# Fitting an antibody to a streptococcal MmcQ/YjbR protein

A surface that mixes acids, bases and exposed aromatic rings is an awkward thing to bind. A partner has to cover the rings while leaving each charged group either paired or in water. The site considered here, on an MmcQ/YjbR family DNA-binding protein from Streptococcus, posed that problem for an antibody Fv. Every complex described was a computed model, and every outcome was a prediction rather than a measurement.

Target sequence: MKAQDKIEFCKEVGQSLPGAKVYFRDGWDCFYFDLEGKYFAMMGVDEDAYITLKNNPDKNEELRQVYSDVIRPGYYTSKKHWNSIDLHAEEITSNMLEQLIKESYNLVFATLTKKGIVCLKQMKL

Starting antibody: VH: QVQLVQSGAEVKKPGASVKVSCKASGYEDDDPYIQWVRQAPGQGLEWMGEINTFSGRPEYTENFKDRVTMTRDTSTSTVYMELSSLRSEDTAVYYCAREVFSDTPPEFDTVWGQGTLVTVSS VL: DIQMTQSPSSLSASVGDRVTITCGASENIRSSLNWYQQKPGKAPKLLIYGISRLADGVPSRFSGSGSGTDFTLTISSLQPEDFATYYCQNSRSPPRTFGQGTKVEIK

In silico complex, binder last:
């Protein structure tokens, strides 16, 4: 898959998640994956095609070691909780991206306030 | 707020070692990397290396890799930078620094220690 | 190691002048470029991150631009408090090297 195909795939996965909104921010030049005002992904495009995703800290360290050239500590984010994943890299499959995006969504979902959780239950499932 | 407080100034002779501490206090957040940057009198900033305080794993520039050791003490939220085989050109202010990120809304900044003057003289 | 090369190494300017400082990277660092301001006797202060994003509290007369290997810091109308030394930094991956600095002095 080309990086542009992976960008469209990530947008589709993000938009499929209950309560999620995916939109481009011109001043930041990236896509934001928004859940009730909290971001669960940030995705650069074109030459800077990467997706920044939240994960368990130990898993983030594992991924960096296994994919040391293509998965790095999150750019301009908490490097304990976020990794940046190069969408140009062929070893990054759509199955991996789908799993990592859903995991980031679930982690952010778990941080929502009581009110936000009620709204999401009414919208999904 | 995150603050970085460094150990005090040191005077050393050539060939000795120096160990500078950097203690994080205030709001402890999630960025595990502490970077070390030095500045000789009248000179620019020189990046020396960083340590991931979560894993304990350091990364050094080629210029320092044979003489620098970075370590952490997680129980005291303190990192150490030890520079060995000191020379007069190692006279500098040594800074520790870290990145600070907020995700609501997304904001990024850096926090710097006050600096530690290390003087190497015969 | 990625080398960061600033130009000029120093400049003299008057209050109200437009000042431009350039920074070149020896490799593509994508959008991972920071700019710092440093005044004598003080630690550096982050001005700009990710090429063009202003850090909190930084006046809008500061702007950053560029891509990949070529970057620019602009001060649209120099103020008395802007006389300082400015550094670019590669923030993509270790080593997170700095440029050699650009000293902005009062003319």
């Amino acid at each position: 898959m080309k990086a542009q195909d992976k960008i469209e795939f990530c947008k589709e996965v993000g938009q499929s998640l209950p309560g999620a909104k995916v939109y481009f921010r011109d001043g930041w030049d990236c896509f934001y994956f928004d859940l009730e005002g909290k971001y669960f992904a940030m995705m650069g495009v074109d030459e800077d095609a990467y997706i920044t995703l939240k994960n368990n800290p130990d898993k983030n360290e594992e991924l960096r070691q296994v994919y040391s050239d293509v998965i790095r500590p999150g750019y301009y984010t908490s490097k304990k909780h976020w990794n940046s994943i190069d969408l140009h890299a062929e070893e990054i499959t759509s199955n991996m991206l789908e799993q990592l995006i859903k995991e980031s969504y679930n982690l952010v979902f778990a941080t929502l306030t009581k009110k936000g959780i009620v709204c999401l239950k009414q919208m999904k499932l | 707020q995150v603050q970085l407080v460094q150990s005090g100034a040191e005077v050393k002779k050539p060939g000795a070692s120096v160990k500078v501490s950097c203690k994080a206090s205030g709001y402890e957040d999630d960025d595990p990397y502490i970077q070390w940057v030095r500045q000789a009198p009248g000179q620019g900033l020189e990046w020396m290396g960083e340590i991931n305080t979560f894993s304990g794993r350091p990364e050094y520039t080629e210029n320092f890799k044979d003489r620098v050791t970075m370590t952490r003490d997680t129980s005291t939220s303190t990192v150490y930078m030890e520079l060995s085989s000191l020379r007069s050109e190692d006279t500098a202010v040594y800074y520790c620094a870290r990145e600070v990120f907020s995700d609501t809304p997304p904001e990024f900044d850096t926090v710097w220690g006050q600096g530690t003057l290390v003087t190497v003289s015969s | 190691d990625i080398q960061m090369t600033q130009s000029p190494s120093s400049l003299s300017a008057s209050v109200g002048d437009r000042v431009t400082i350039t920074c070149g990277a020896s490799e593509n660092i994508r959008s991972s470029l920071n700019w710092y301001q440093q005044k004598p006797g003080k630690a550096p202060k982050l001005l700009i991150y990710g090429i063009s994003r202003l850090a909190d509290g930084v006046p809008s007369r500061f702007s950053g631009s560029g891509s990949g290997t070529d970057f620019t810091l602009t001060i649209s109308s120099l103020q008395p408090e802007d006389f300082a030394t400015y550094y670019c930094q590669n923030s993509r991956s270790p080593p997170r090297t700095f440029g050699q600095g650009t000293k902005v002095e009062i003319k």

The prefixes H: and L: mark the antibody's heavy and light chains, and residues without a prefix belong to the target. Numbering is sequential along each chain.

## 1. H:D30V + L:N28W + L:Y49S

In the starting design, H:Asp30 made a backbone hydrogen bond with Lys80 and lay against His81, to which it also hydrogen-bonded. L:Asn28 grazed Glu47, and the framework residue L:Tyr49 rested on Tyr76.

The variant ranked far worse than the start and was dropped. It could not be placed reliably on the target, so its contacts were unknown. Lost polar bonding, lost aromatic packing or the bulk of tryptophan could each have contributed.

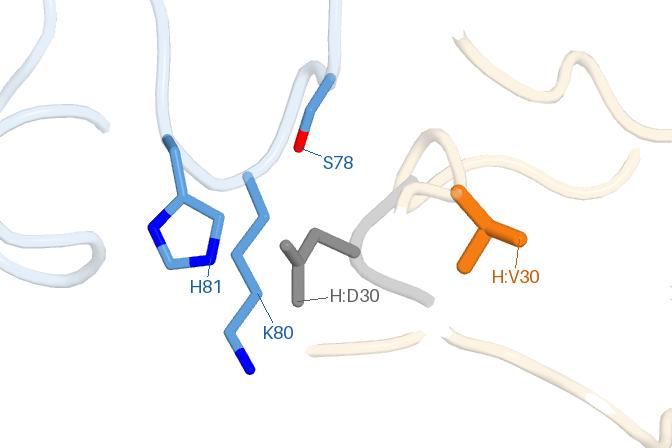
H:D30V is laid onto the starting pose near Ser78, Lys80 and His81, with the old side chain gray, the new one orange and target residues blue. Here and below, any dashes link polar atoms that lie close in one sampled model; only those that persist from model to model count as bonds in the text.

## 2. H:N52L + L:R30I

Both original residues made hydrogen bonds, H:Asn52 in CDR-H2 to Glu61 and L:Arg30 in CDR-L1 to the backbone of Glu47.

This pair scored above the start and became the best design so far. L:Ile30 settled against Asp48, while H:Leu52 only brushed Glu61, Arg64 and Lys79. Nearby, H:Asp31 gained a salt bridge with Lys80, although H:Asp30 let go of His81. Exposed hydrogen bonds compete with water, so the new packing and ion pair may have been worth more than the bonds surrendered.

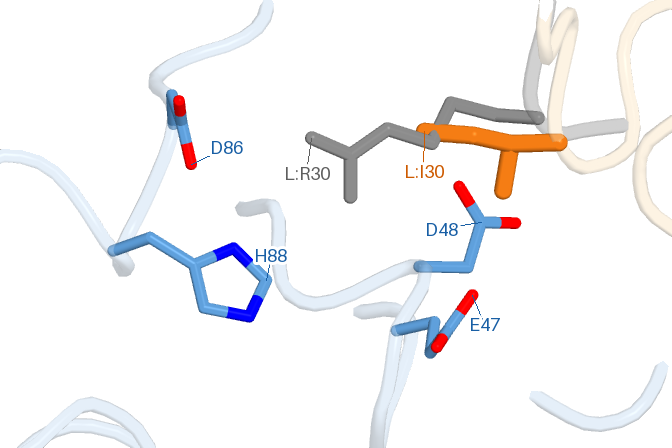
L:R30I is shown with Glu47, Asp48, Asp86 and His88.

## 3. L:S31K + L:S91A + L:R92F

L:Ser31 hydrogen-bonded to Asp48. In CDR-L3, L:Ser91 lightly touched Tyr76, and L:Arg92 sat close to the similarly charged Arg72.

The variant ranked better, and all three edits were carried forward. L:Lys31 formed salt bridges with Asp29 and Asp48, L:Ala91 met Tyr76, and L:Phe92 lay against Tyr50 and Tyr75. Better charge matching was a likely reason, since a positive group arrived among acids while another left the neighborhood of an arginine. No single edit could be given the credit.

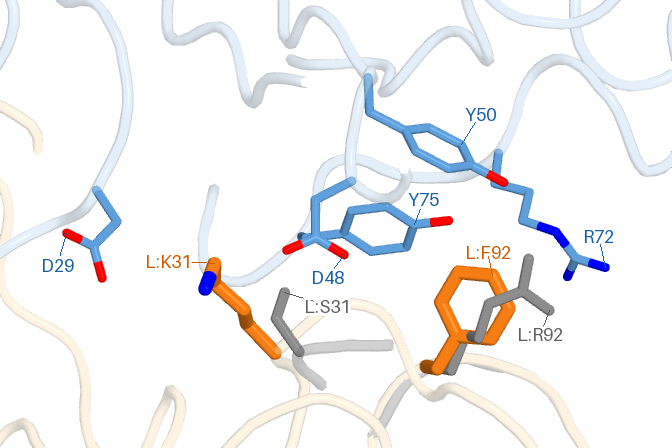
L:R92F and L:S31K appear with Asp29, Asp48, Tyr50, Arg72 and Tyr75.

## 4. H:R57F + H:F108Y

H:Arg57 formed a salt bridge with Glu61 and leaned on Gln65, both in a target helix. H:Phe108, in CDR-H3, contacted Tyr76.

Together these edits were expected to hurt, and neither was kept. H:Phe57 found no lasting contact, whereas H:Tyr108 stayed on Tyr76. The bridge from L:Lys31 to Asp48 also disappeared. The cost may have come from lost ion pairs, from having to accommodate a hydroxyl near Tyr76, or from both.

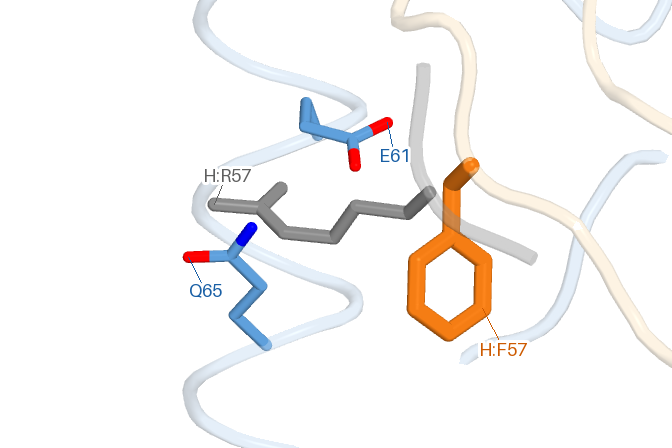
H:R57F is drawn beside Glu61 and Gln65.

## 5. H:F54E + L:Y49I

The ring of H:Phe54, in CDR-H2, lay across Glu61 and Lys80, and that of L:Tyr49 lay against Tyr76.

The result scored below the best design so far. H:Glu54 retained contact with Lys80 but not Glu61, while L:Ile49 reached both Trp28 and Tyr76. L:Arg53 also ended up near the positive Arg25. An acid plausibly suited the vicinity of Glu61 poorly, and isoleucine may not have replaced the broad face of tyrosine.

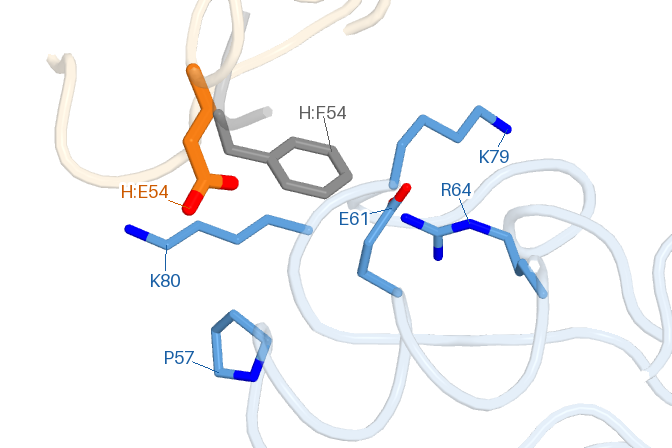
H:F54E is shown among Pro57, Glu61, Arg64, Lys79 and Lys80.

## 6. H:F54L + H:F108G + L:P94L

H:Phe54 covered Glu61 and Lys80, and H:Phe108 bordered Tyr76. L:Pro94 had no consistent contact with the target.

This combination ranked far worse and gave no dependable model of the complex, so contacts could not explain it. In general, glycine in place of phenylalanine leaves a cavity and frees the backbone, and removing a proline can loosen a loop further. Either effect might have compounded the loss of the ring at H:54.

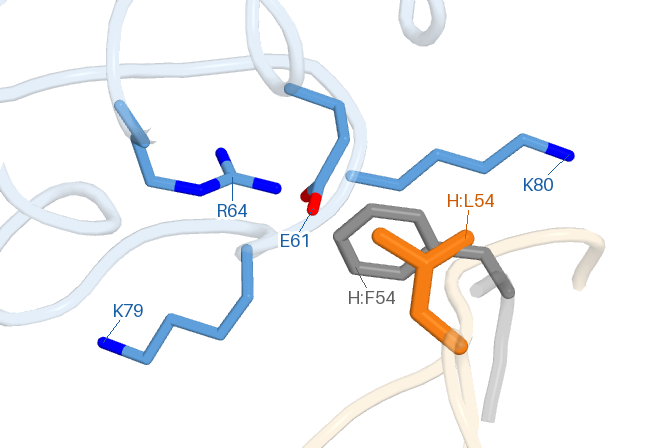
H:F54L is pictured with Glu61, Arg64, Lys79 and Lys80.

## 7. H:F101Y + L:S32V

H:Phe101, in CDR-H3, ran along the target loop at Tyr76, Thr77 and Ser78. L:Ser32 touched Tyr76 from CDR-L1.

The edits were expected to help, and this variant became the best design so far. H:Tyr101 stayed on Thr77 and Ser78, while L:Val32 spanned Tyr75 and Tyr76. Around them, L:Ile30 reached Tyr75, L:Phe92 met Arg72, and L:Ser52 hydrogen-bonded to the backbone of Gly27. A snugger nonpolar cover over the adjacent tyrosines was a reasonable explanation, though the two edits were not tested apart.

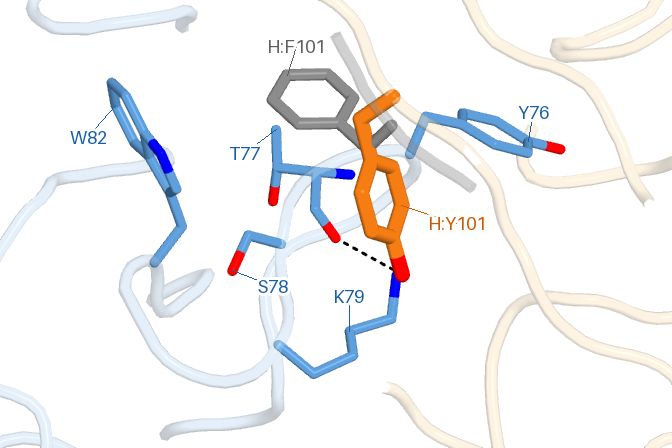
H:F101Y appears alongside Tyr76, Thr77, Ser78, Lys79 and Trp82.

## 8. H:F108Y + L:A91F + L:F92R

H:Phe108 pressed against Tyr76, which L:Ala91 now only skimmed. L:Phe92 rested on Arg72 and Tyr75.

The variant ranked worse and was set aside. H:Tyr108 and L:Phe91 both contacted Tyr76, and the restored L:Arg92 kept Tyr75 but again put a positive charge near Arg72. The hydrogen bond to Gly27 was lost. Repulsion would agree with variant 3, although crowding around Tyr76 was also possible.

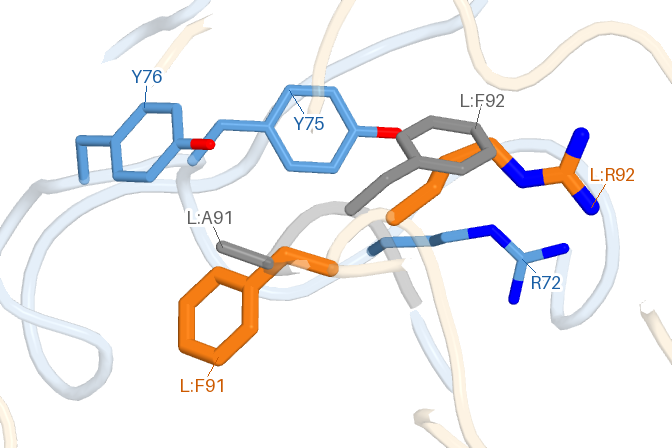
L:F92R and L:A91F are shown with Arg72, Tyr75 and Tyr76.

## 9. H:F108P + L:S52Y + L:S93R

Before these edits, H:Phe108 contacted Tyr76, L:Ser52 in CDR-L2 bonded to the Gly27 backbone, and L:Ser93 just reached Arg72.

This set scored below the best design so far. H:Pro108 remained on Tyr76, and L:Tyr52 hydrogen-bonded to Asp29. L:Arg93 lay against Arg72, which lost its contact with L:Phe92, and the bridge from H:Asp31 to Lys80 broke. A positive charge beside Arg72 was again a suspect, along with proline's constraint on CDR-H3.

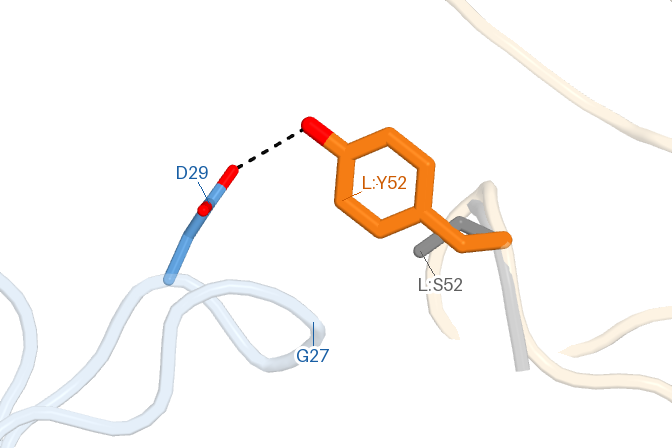
L:S52Y is drawn near Gly27 and Asp29.

## 10. H:E99D + L:N28Q + L:Y49V

H:Glu99, in CDR-H3, paired with Lys79. L:Asn28 sat at the fringe of Glu47 and Asp48, and L:Tyr49 flanked Tyr76.

The changes were expected to hurt and were discarded. H:Asp99 preserved the salt bridge, L:Gln28 remained peripheral, and L:Val49 touched Trp28 and Tyr76. However, L:Arg53 lost its hydrogen bond to the Trp28 backbone. As in variant 5, a branched side chain may have been a poor substitute for the ring at L:49, though the shorter acid could also have mattered.

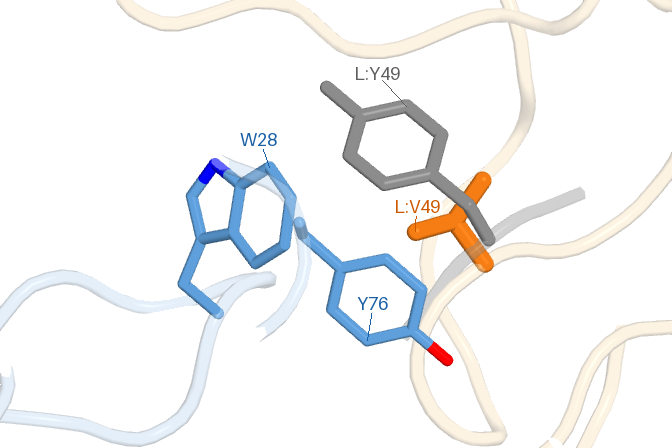
L:Y49V is pictured with Trp28 and Tyr76.

## 11. H:Y33T + H:F108I + L:R53I

H:Tyr33 lay along Lys79 and H:Phe108 along Tyr76. L:Arg53 rested on Trp28 and bonded to its backbone.

The variant ranked about level with the best design so far, which was retained. H:Thr33 scarcely reached Lys79, H:Ile108 held on to Tyr76, and L:Ile53 covered Gly27 and Trp28. New packing elsewhere, including H:Pro106 on Met42 and L:Tyr49 on Trp28, may have offset the loss of the backbone bond and of the bridge from L:Lys31 to Asp48. In this setting, H:108 apparently did not need to be aromatic.

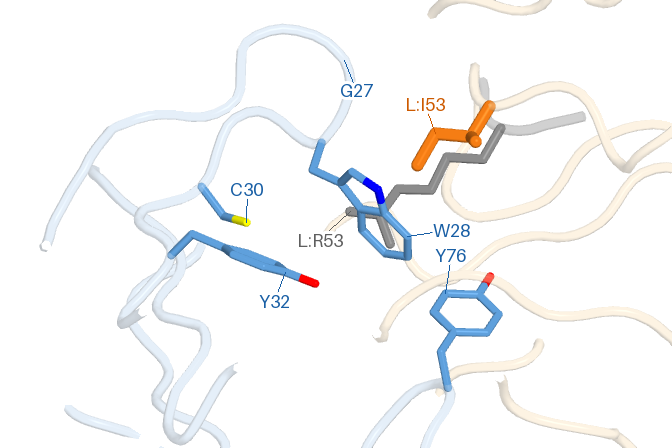
L:R53I appears with Gly27, Trp28, Cys30, Tyr32 and Tyr76.

## 12. H:F54Y + H:E107L

H:Phe54 contacted Pro57, Glu61 and Lys80, whereas H:Glu107 had no stable partner on the target.

The ranking was essentially unchanged, and the edits were not adopted. H:Tyr54 kept Pro57 and Lys80 and exchanged the Glu61 contact for a hydrogen bond to Asp58. H:Leu107 remained unengaged. Keeping the ring probably preserved the useful packing, with little net return from the hydroxyl.

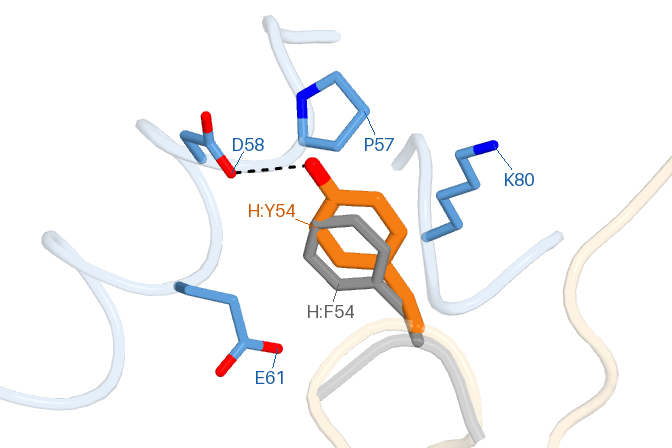
H:F54Y is shown beside Pro57, Asp58, Glu61 and Lys80.

## 13. L:Y49I + L:R53I + L:F92Q

L:Tyr49 touched Tyr76, L:Arg53 held Trp28, and L:Phe92 covered Arg72 and Tyr75.

Against the best design so far, this variant ranked worse. L:Ile49 contacted Trp28 and Tyr76, L:Ile53 contacted Gly27 and Trp28, and L:Gln92 kept only Tyr75. The salt bridge to Asp48 and the hydrogen bond to Gly27 both vanished. Because L:R53I had been tolerated in variant 11, the missing rings at L:49 and L:92 were the likelier causes.

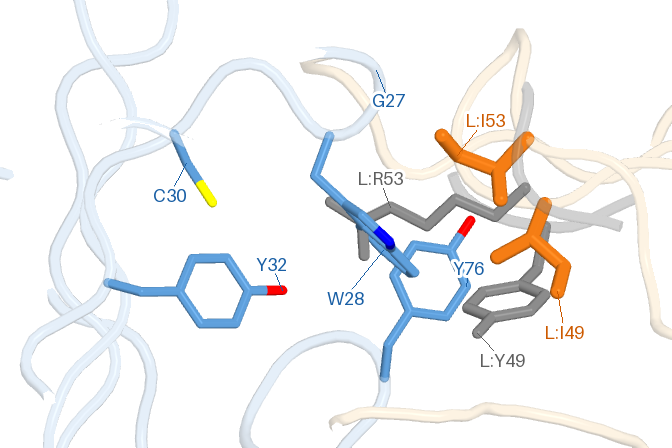
L:R53I and L:Y49I are drawn with Gly27, Trp28, Cys30, Tyr32 and Tyr76.

## 14. H:R57T + L:S52R

H:Arg57 paired with Glu61 and touched Gln65, while L:Ser52 bonded to the backbone of Gly27.

The pair was expected neither to help nor to hurt, and it was not kept. H:Thr57 made no steady contact, and H:Asp31 lost its bridge to Lys80. L:Arg52 gained a salt bridge with Asp29 and a hydrogen bond to the Asp26 backbone. Gains in one part of the interface may have balanced losses in another.

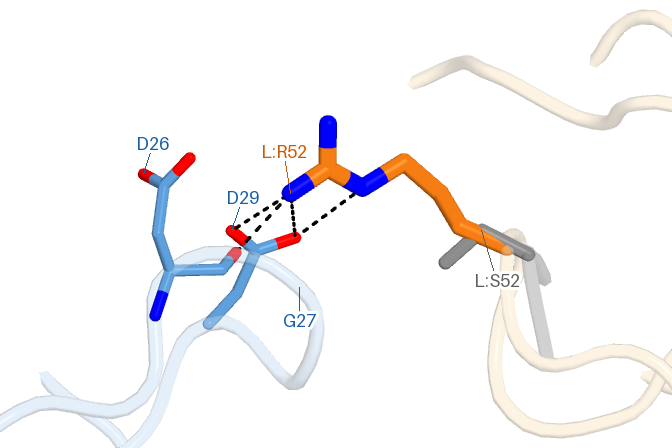
L:S52R is shown near Asp26, Gly27 and Asp29.

## The resulting design

Variant 7 was the best overall and ranked far better than the start, with a confidently modeled interface. It carried H:N52L + H:F101Y + L:R30I + L:S31K + L:S32V + L:S91A + L:R92F.

Final antibody: VH: QVQLVQSGAEVKKPGASVKVSCKASGYEDDDPYIQWVRQAPGQGLEWMGEILTFSGRPEYTENFKDRVTMTRDTSTSTVYMELSSLRSEDTAVYYCAREVYSDTPPEFDTVWGQGTLVTVSS VL: DIQMTQSPSSLSASVGDRVTITCGASENIIKVLNWYQQKPGKAPKLLIYGISRLADGVPSRFSGSGSGTDFTLTISSLQPEDFATYYCQNAFSPPRTFGQGTKVEIK

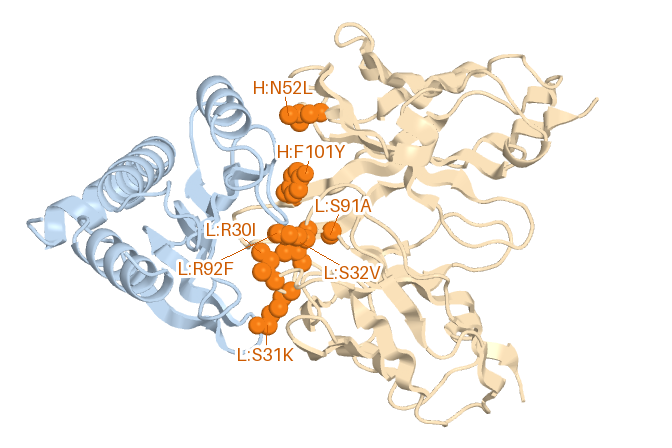
The whole final complex is shown with the target pale blue, the binder pale orange and the side chains that differ from the start as orange spheres.

## What this target wants from a binder

The predictions favored a largely nonpolar enclosure for Tyr75 and Tyr76. It combined branched side chains at L:30 and L:32, aromatic rings at L:49 and L:92, and a bulky hydrophobic residue at H:108. L:Asn34 and the backbones of L:Leu33 and L:Gly50 supplied hydrogen bonds to Tyr76, while H:Tyr101 followed the loop along Thr77 and Ser78.

Around that center, the favored design kept a ring at H:54 and matched charges: L:Lys31 with Asp48, H:Arg57 with Glu61, H:Glu99 with Lys79, and H:Asp31 with Lys80. Several of these pairs appeared dispensable when other contacts formed.

The predictions disfavored variants that put arginine beside Arg72, shrank L:Tyr49, removed the ring at H:54, or placed glycine, proline or tyrosine at H:108. Since those edits always came with others, each warning remained an inference about its share of the predicted effect.